# An antibody Fv against the sporulation protein YabP

The starting design was an antibody Fv whose three heavy-chain CDR loops lay across the strands and neighbouring loops of YabP, a sporulation protein from *Brockia lithotrophica*.

Target sequence: MVANAGHELALKGRKYLAVSGVVKVDRFDDEEFLVETGEGYLLIRGEGLTLRHLDVEVGDIAIEGRIDEMLYLEEGPGRERRGLFGKLFG

Starting design: VH: QVQLVQSGAEVKKPGASVKVSCKVSGYFFSLLIVHWVRQAPGKGLEWMGGFAVFFETPIYAQKFQGRVTMTEDTSTDTAYMELSSLRSEDTAVYYCATQSIFKSRGNGLDPWGQGTLVTVSS VL: QSVVTQPPSVSAAPGQKVTISCSGSSSDFAGYSFSWYQQLPGTAPKLLIYDNNKRASGIPDRFSGSKSGTSATLGITGLQTGDEADYYCGTWDDSRLVEVFGGGTKLTVL

Here is the predicted structure of the unmutated complex.
Amino acid sequence: MVANAGHELALKGRKYLAVSGVVKVDRFDDEEFLVETGEGYLLIRGEGLTLRHLDVEVGDIAIEGRIDEMLYLEEGPGRERRGLFGKLFG
Amino acid sequence: QVQLVQSGAEVKKPGASVKVSCKVSGYFFSLLIVHWVRQAPGKGLEWMGGFAVFFETPIYAQKFQGRVTMTEDTSTDTAYMELSSLRSEDTAVYYCATQSIFKSRGNGLDPWGQGTLVTVSS
Amino acid sequence: QSVVTQPPSVSAAPGQKVTISCSGSSSDFAGYSFSWYQQLPGTAPKLLIYDNNKRASGIPDRFSGSKSGTSATLGITGLQTGDEADYYCGTWDDSRLVEVFGGGTKLTVL
Repeated sequence: MVANAGHELALKGRKYLAVSGVVKVDRFDDEEFLVETGEGYLLIRGEGLTLRHLDVEVGDIAIEGRIDEMLYLEEGPGRERRGLFGKLFG
Repeated sequence: QVQLVQSGAEVKKPGASVKVSCKVSGYFFSLLIVHWVRQAPGKGLEWMGGFAVFFETPIYAQKFQGRVTMTEDTSTDTAYMELSSLRSEDTAVYYCATQSIFKSRGNGLDPWGQGTLVTVSS
Repeated sequence: QSVVTQPPSVSAAPGQKVTISCSGSSSDFAGYSFSWYQQLPGTAPKLLIYDNNKRASGIPDRFSGSKSGTSATLGITGLQTGDEADYYCGTWDDSRLVEVFGGGTKLTVL
């Protein structure tokens, strides 16, 4: 059982994204963030993305930049995630 | 640990305005709603309004509509409440208090500032 | 018009239990979450309970909260003289975007 009553998103103008319920920021660059949440992995894609705030004890992050896409991955990242990350950074 | 430090006590004449500040530290200011609550001597708590910093949006209690302005400065992590056309009935301690923009963090106001006494007398 | 009602005062002896009620005036309050605040003399309010029954950080477990329908209850066990204070309930009304406080309850520990 995965209890995650704490995961929420707030998005303003496709430029400012705040996320709660964050367990870990796995990877990020100026085009992509992969964020582990209690509701699964959240993939955020865009341009000029920067991490404005990270508090792992509270589980909050804030990302600034142009947000193009947000996608929840239903399955854990496992070994398949290495391929995805290599493609996105490669 | 989140801390709210308010500006000092003020004495004002009827018809003047007052602007109370609330400096926030220990958390990301943009993820907060800053509430303003006042308490007249010997009376209960009265909500005046709140400012959701992330959305840059004030919400004012109907009683204060037209007399109150709530603003913020994200470069100093400071919220402001300005009350105009002061009357003797506005004599009170004015508190700021915070809440997360995320409902999952709970509905309570925590923490509170130390309070700012505003005395309106002729 | 949203109104919540508290008794103006309650009292009990040290070591006893006390409850403080907070009653909503309309059926709309059945969907609302309540918070509780303690205000010691000369101090700012302090959050005790949020979301009906969750204790704020650092609040001892002798403070508890519950909700039934449109009414919320703060419970305090093992009363201490330091618990003598004013107690307020509050609720955020999402549909009207307003915070509503009860009128407060003075707790006297005799």

All structures and binding outcomes described here were computational predictions, and none was measured. Residues are numbered sequentially along each chain.

In CDR-H3, heavy-chain F102 rested on target E8, A18, V19, S20 and D60. Heavy-chain K103 and S104 made backbone hydrogen bonds to target E8, and heavy-chain R105 formed a salt bridge with target D60. In CDR-H2, heavy-chain F54 covered target A10, L11, K12, Y16 and A18, while heavy-chain E56 paired with target K12. In CDR-H1, heavy-chain Y27 hydrogen-bonded to target D60, and heavy-chain F28 lay against target H53 and A62.

Each trial was built on and compared with the template, the best design up to that point.

## The aromatic residues of CDR-H3 and CDR-H1

Trial 1 made the heavy-chain change F102Y, and predicted binding was far weaker. The variant could not be placed reliably on the target. The phenylalanine had been surrounded by target residues, so an added hydroxyl may have lacked room or a hydrogen-bond partner. The starting design remained the template.

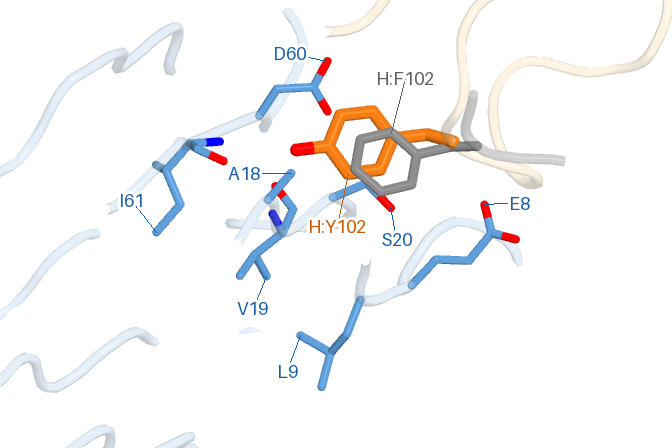
Heavy-chain F102Y is overlaid on the earlier pose, with the old side chain gray, the new one orange, and target residues including E8, A18, V19 and S20 blue. Dashes in these pictures mark polar contacts in a single prediction; the discussion ignores those that don't recur across predictions.

Trial 2 made the heavy-chain change F28Y, and predicted binding was stronger. The ring still lay against target H53 and A62, and elsewhere heavy-chain F54 gained a backbone hydrogen bond to target K12. The hydroxyl had no evident partner, so the local contacts did not explain the gain. This variant became the template.

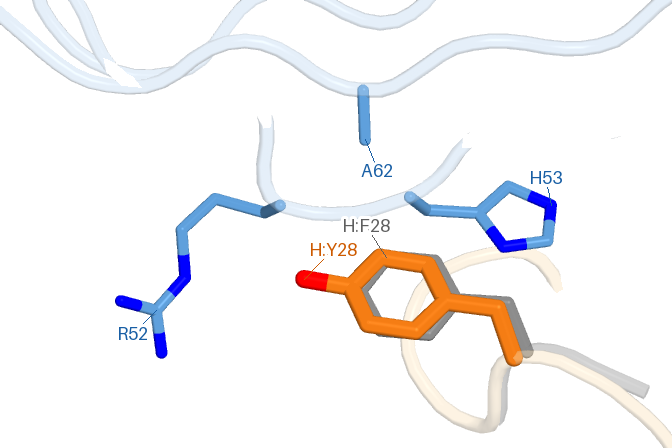
Heavy-chain F28Y is shown beside target R52, H53 and A62.

Trial 3 combined heavy-chain Y27F, S104Y and N107R, and predicted affinity decreased sharply. No dependable pose emerged. The changes removed the heavy-chain Y27 and S104 hydroxyls, hydrogen-bond partners for target D60 and E8 respectively, and added a charge at a position without steady contact. Their separate effects were unresolved, and the set was discarded.

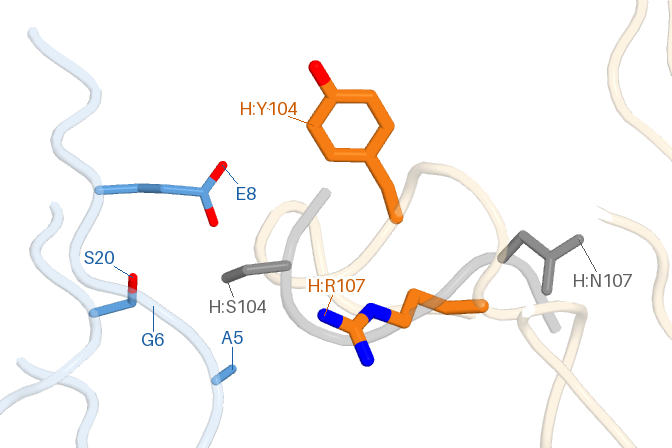
Heavy-chain S104Y and N107R are overlaid on the earlier pose near target A5, G6, E8 and S20.

Trial 4 tested heavy-chain Y27F alone, and the modelled interaction got weaker. Tyrosine had touched target V58 and hydrogen-bonded to target D60, whereas phenylalanine only grazed D60. Although heavy-chain F55 gained contact with target A10, losing a donor to the carboxylate probably cost more. The template kept its tyrosine.

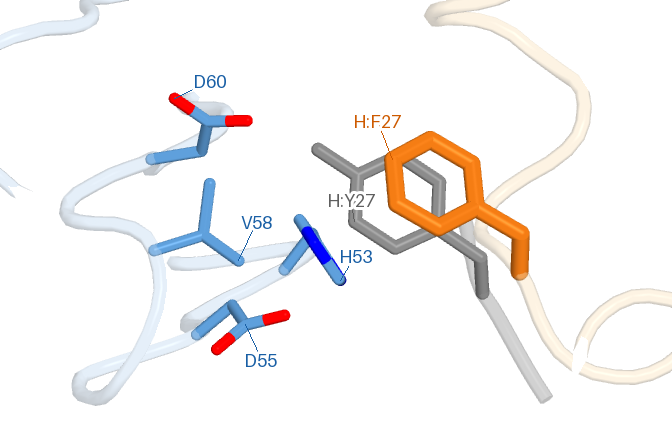
Heavy-chain Y27F is shown with target H53, D55, V58 and D60.

## The surface around target S20, V58 and D60

Trial 5 introduced heavy-chain R105I, which was predicted to stabilize the complex. Arginine had made a salt bridge with target D60 and hydrogen bonds to the backbone of target V58 and G59. Isoleucine gave these up and nestled against target S20, V58 and D60. Heavy-chain Y27 and L31 also gained contact with target H53, the tyrosine adding a hydrogen bond. Exposed salt bridges compete with water, so compact nonpolar packing may have been worth more here. The change was carried forward.

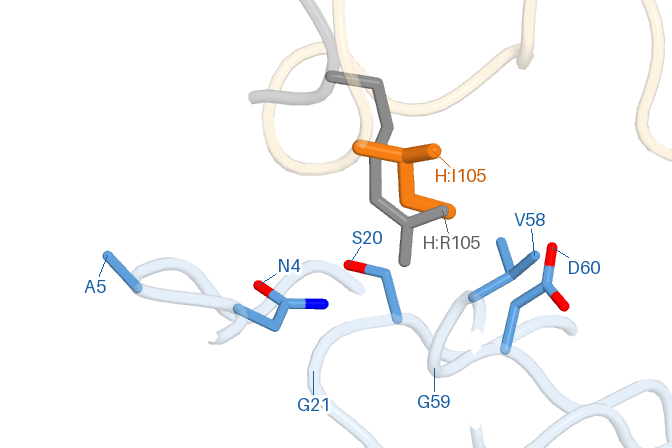
Heavy-chain R105I is shown near target S20, V58, G59 and D60.

Trial 6 brought together heavy-chain Y27H, Y28E and F102N, a set expected to reduce affinity greatly. No convincing complex was obtained. The original rings had covered much of the site, including target H53, A62 and A18 through S20. Smaller, more polar side chains probably could not replace that packing, although no single change could be blamed. The template was unchanged.

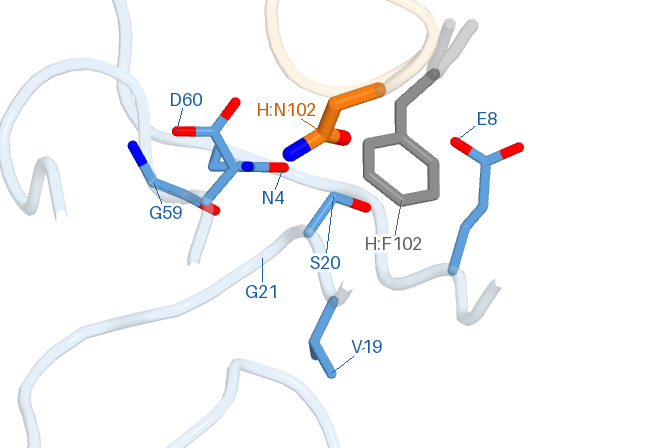
Heavy-chain F102N is overlaid on the earlier pose among target E8, V19, S20 and D60.

Trial 7 tested heavy-chain Y27V, and predicted binding was much weaker. The tyrosine had hydrogen-bonded to target H53 and D60 while touching D55 and V58; with valine, the Fv had no well-defined position. Valine lacks both the hydroxyl and the ring, and the milder loss with phenylalanine on an earlier template suggested that both mattered. The change was dropped.

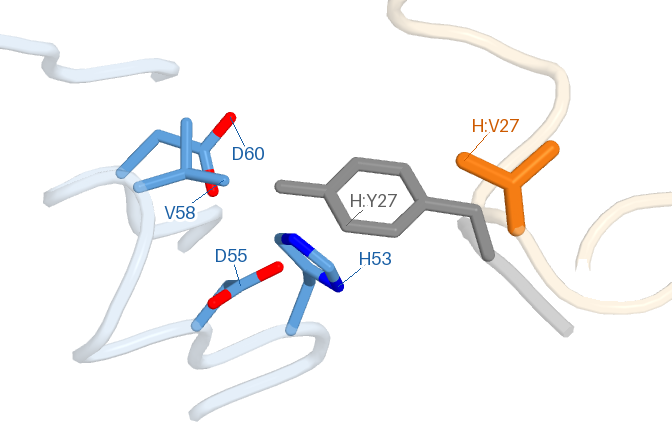
Heavy-chain Y27V is shown with target H53, D55, V58 and D60.

## The strands bearing target E8, A10 and A18

Trial 8 combined heavy-chain Y28S, F102Y and S104V, and the modelled interaction got far weaker. The binding arrangement became uncertain. The set removed a ring from target R52, H53 and A62, along with a serine hydroxyl that had bonded to target E8 and S20. It also repeated the unfavourable change of trial 1, which might have sufficed for the loss. None was retained.

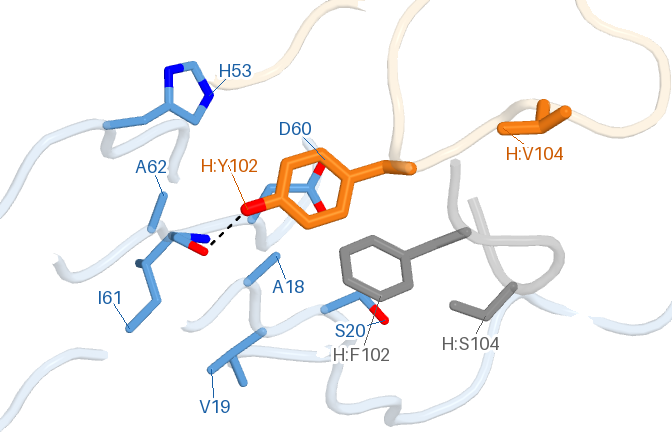
Heavy-chain F102Y and S104V are shown with target A18, V19, S20 and D60.

Trial 9 combined heavy-chain A52N, S104Y and N107R, and predicted affinity increased. Heavy-chain Y104 lay against target G6 and E8, keeping the backbone hydrogen bond to E8 but losing the serine's side-chain bonds. Heavy-chain positions 52 and 107 made no lasting target contact before or after, and heavy-chain Y27 lost its hydrogen bond to target H53.

The new ring's packing may have helped, but no change was isolated. Two of the three had appeared in trial 3, so their effect apparently depended on, or had been masked by, the accompanying residues. All three entered the template.

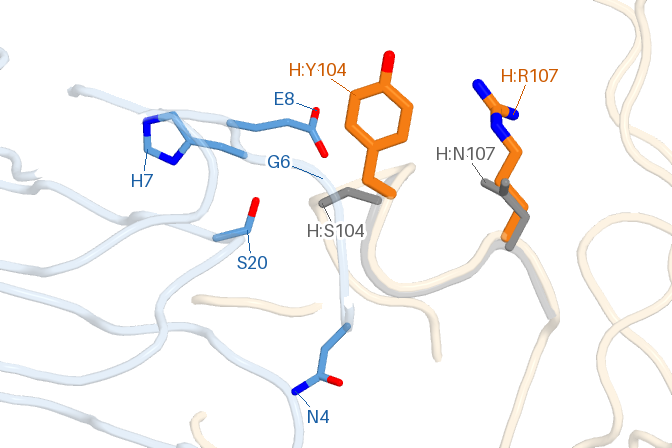
Heavy-chain S104Y and N107R are shown near target G6, H7, E8 and S20.

Trial 10 introduced heavy-chain F54Y, F55A and I105V, which together were predicted to destabilize the complex severely. The variant had no reliable pose. It added a hydroxyl to the ring covering target A10, L11, K12, Y16 and A18, removed another ring from A10, and shortened the side chain against target V58. Any of these could have disturbed the packing, and the template stood.

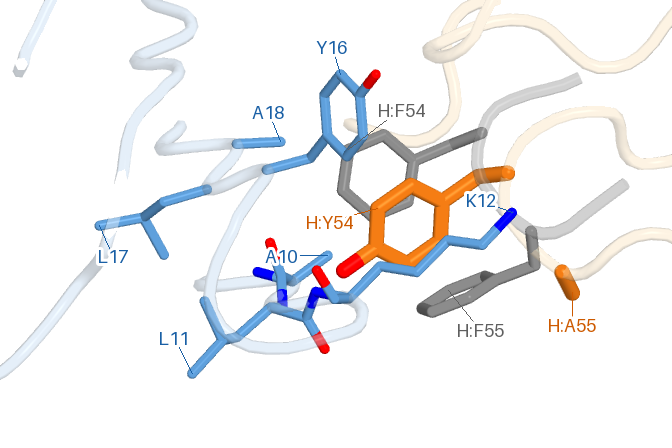
Heavy-chain F54Y and F55A are shown with target A10, L11, K12, Y16 and A18.

Trial 11 made the heavy-chain change I101V, and predicted affinity decreased. Isoleucine had only brushed target A10 and A18, and valine made no steady contact. The neighbouring heavy-chain F102 also lost contact with target A10, suggesting that isoleucine helped to position that ring. Isoleucine was retained.

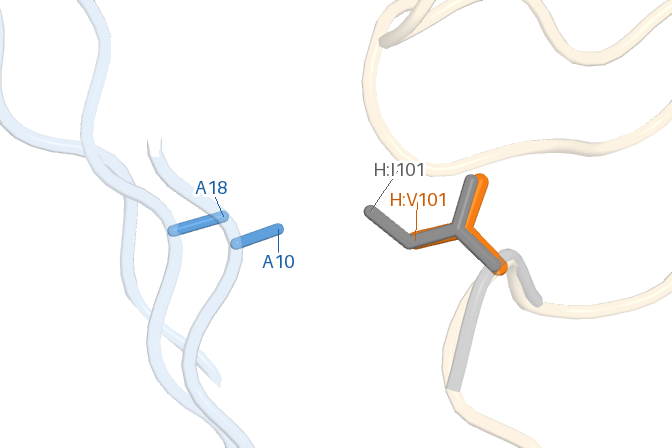
Heavy-chain I101V is shown beside target A10 and A18.

## The CDR-H3 tip and its flanking loops

Trial 12 tested heavy-chain I105F, a change expected to reduce affinity. Phenylalanine kept the contacts with target S20, V58 and D60 and reached target M1, while heavy-chain F55 gained contact with target K12. However, heavy-chain Y27 lost its packing against target H53, as did heavy-chain F102 against target A10. The bulkier ring may have unsettled more valuable contacts, and it was not adopted.

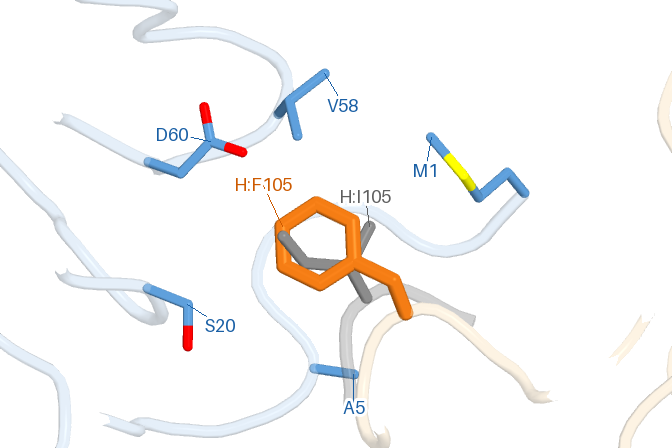
Heavy-chain I105F is shown with target M1, S20, V58 and D60.

Trial 13 joined heavy-chain F102N, K103L and Y104D, and predicted binding was far weaker. The Fv could not be positioned with confidence. Two rings that had lain along the target were gone, and the new aspartate may have been repelled by target E8. These effects could not be separated, and the template stayed as it was.

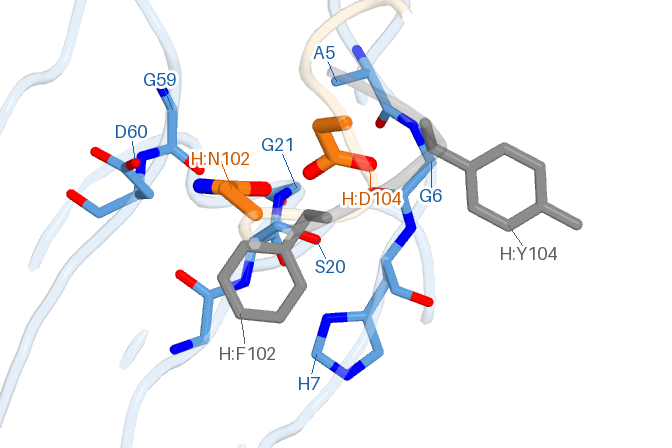
Heavy-chain F102N and Y104D are overlaid on the earlier pose near target G6, V19, S20 and D60.

Trial 14 introduced heavy-chain S30M, and the modelled interaction got stronger. Serine had made no persistent contact, while the longer methionine just reached target Y16. Methionine can pack favourably against aromatic rings, but so faint a contact hardly explained the gain. The change joined the template.

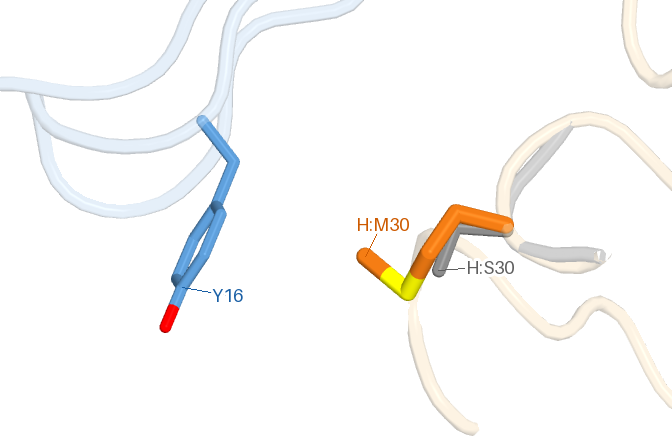
Heavy-chain S30M is shown near target Y16.

Trial 15 combined heavy-chain Y27F, F55H and Y104R, and predicted affinity decreased greatly. The Fv shifted on the target. Heavy-chain F27 still touched target H53 but lacked the hydrogen bond to D60, heavy-chain H55 and R104 made no steady contacts, and heavy-chain F102 left target E8. New contacts, including a hydrogen bond from heavy-chain Y28 to target E64, apparently did not compensate. Only the first change had been tested alone, so the loss could not be apportioned. The set was discarded.

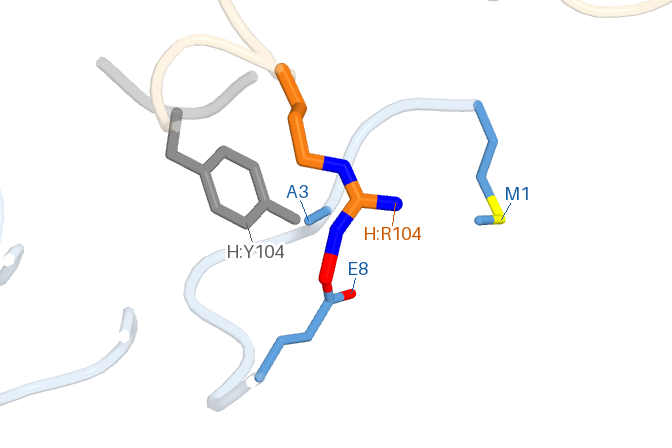
Heavy-chain Y104R is shown near target M1, A3 and E8, with the old binder overlaid on the new pose.

## The whole interface

The best design was the template from trial 14, carrying heavy-chain F28Y, S30M, A52N, S104Y, R105I and N107R with an unchanged light chain. Its predicted binding was far stronger than that of the starting design, and its interface was modelled with confidence.

Final design: VH: QVQLVQSGAEVKKPGASVKVSCKVSGYYFMLLIVHWVRQAPGKGLEWMGGFNVFFETPIYAQKFQGRVTMTEDTSTDTAYMELSSLRSEDTAVYYCATQSIFKYIGRGLDPWGQGTLVTVSS VL: QSVVTQPPSVSAAPGQKVTISCSGSSSDFAGYSFSWYQQLPGTAPKLLIYDNNKRASGIPDRFSGSKSGTSATLGITGLQTGDEADYYCGTWDDSRLVEVFGGGTKLTVL

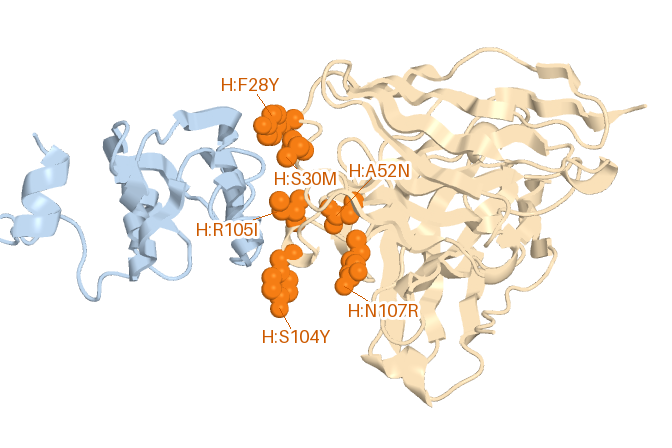
The final complex is shown with the target pale blue, the binder pale orange, and side chains that differ from the start as orange spheres.

The predictions favoured aromatic side chains spread over the target's strands: phenylalanine at heavy-chain 102 over target E8 to A10 and A18 to S20, phenylalanine at heavy-chain 54 over target A10 to K12 and Y16 to A18, and tyrosine at heavy-chain 28 against target R52, H53 and A62. At heavy-chain 27 they favoured tyrosine, which supplied both a ring and a hydrogen bond to target D60. Isoleucine was preferred to arginine or phenylalanine at heavy-chain 105, and to valine at heavy-chain 101.

The favoured designs also preserved the salt bridge from heavy-chain E56 to target K12 and the backbone hydrogen bonds from heavy-chain 103 and 104 to target E8. Support for the rings at heavy-chain 54, 55 and 104 came only from their contacts and from combined changes. The predictions argued against adding a hydroxyl at heavy-chain 102, removing the hydroxyl or ring at heavy-chain 27, and exchanging several interface rings for small or charged residues.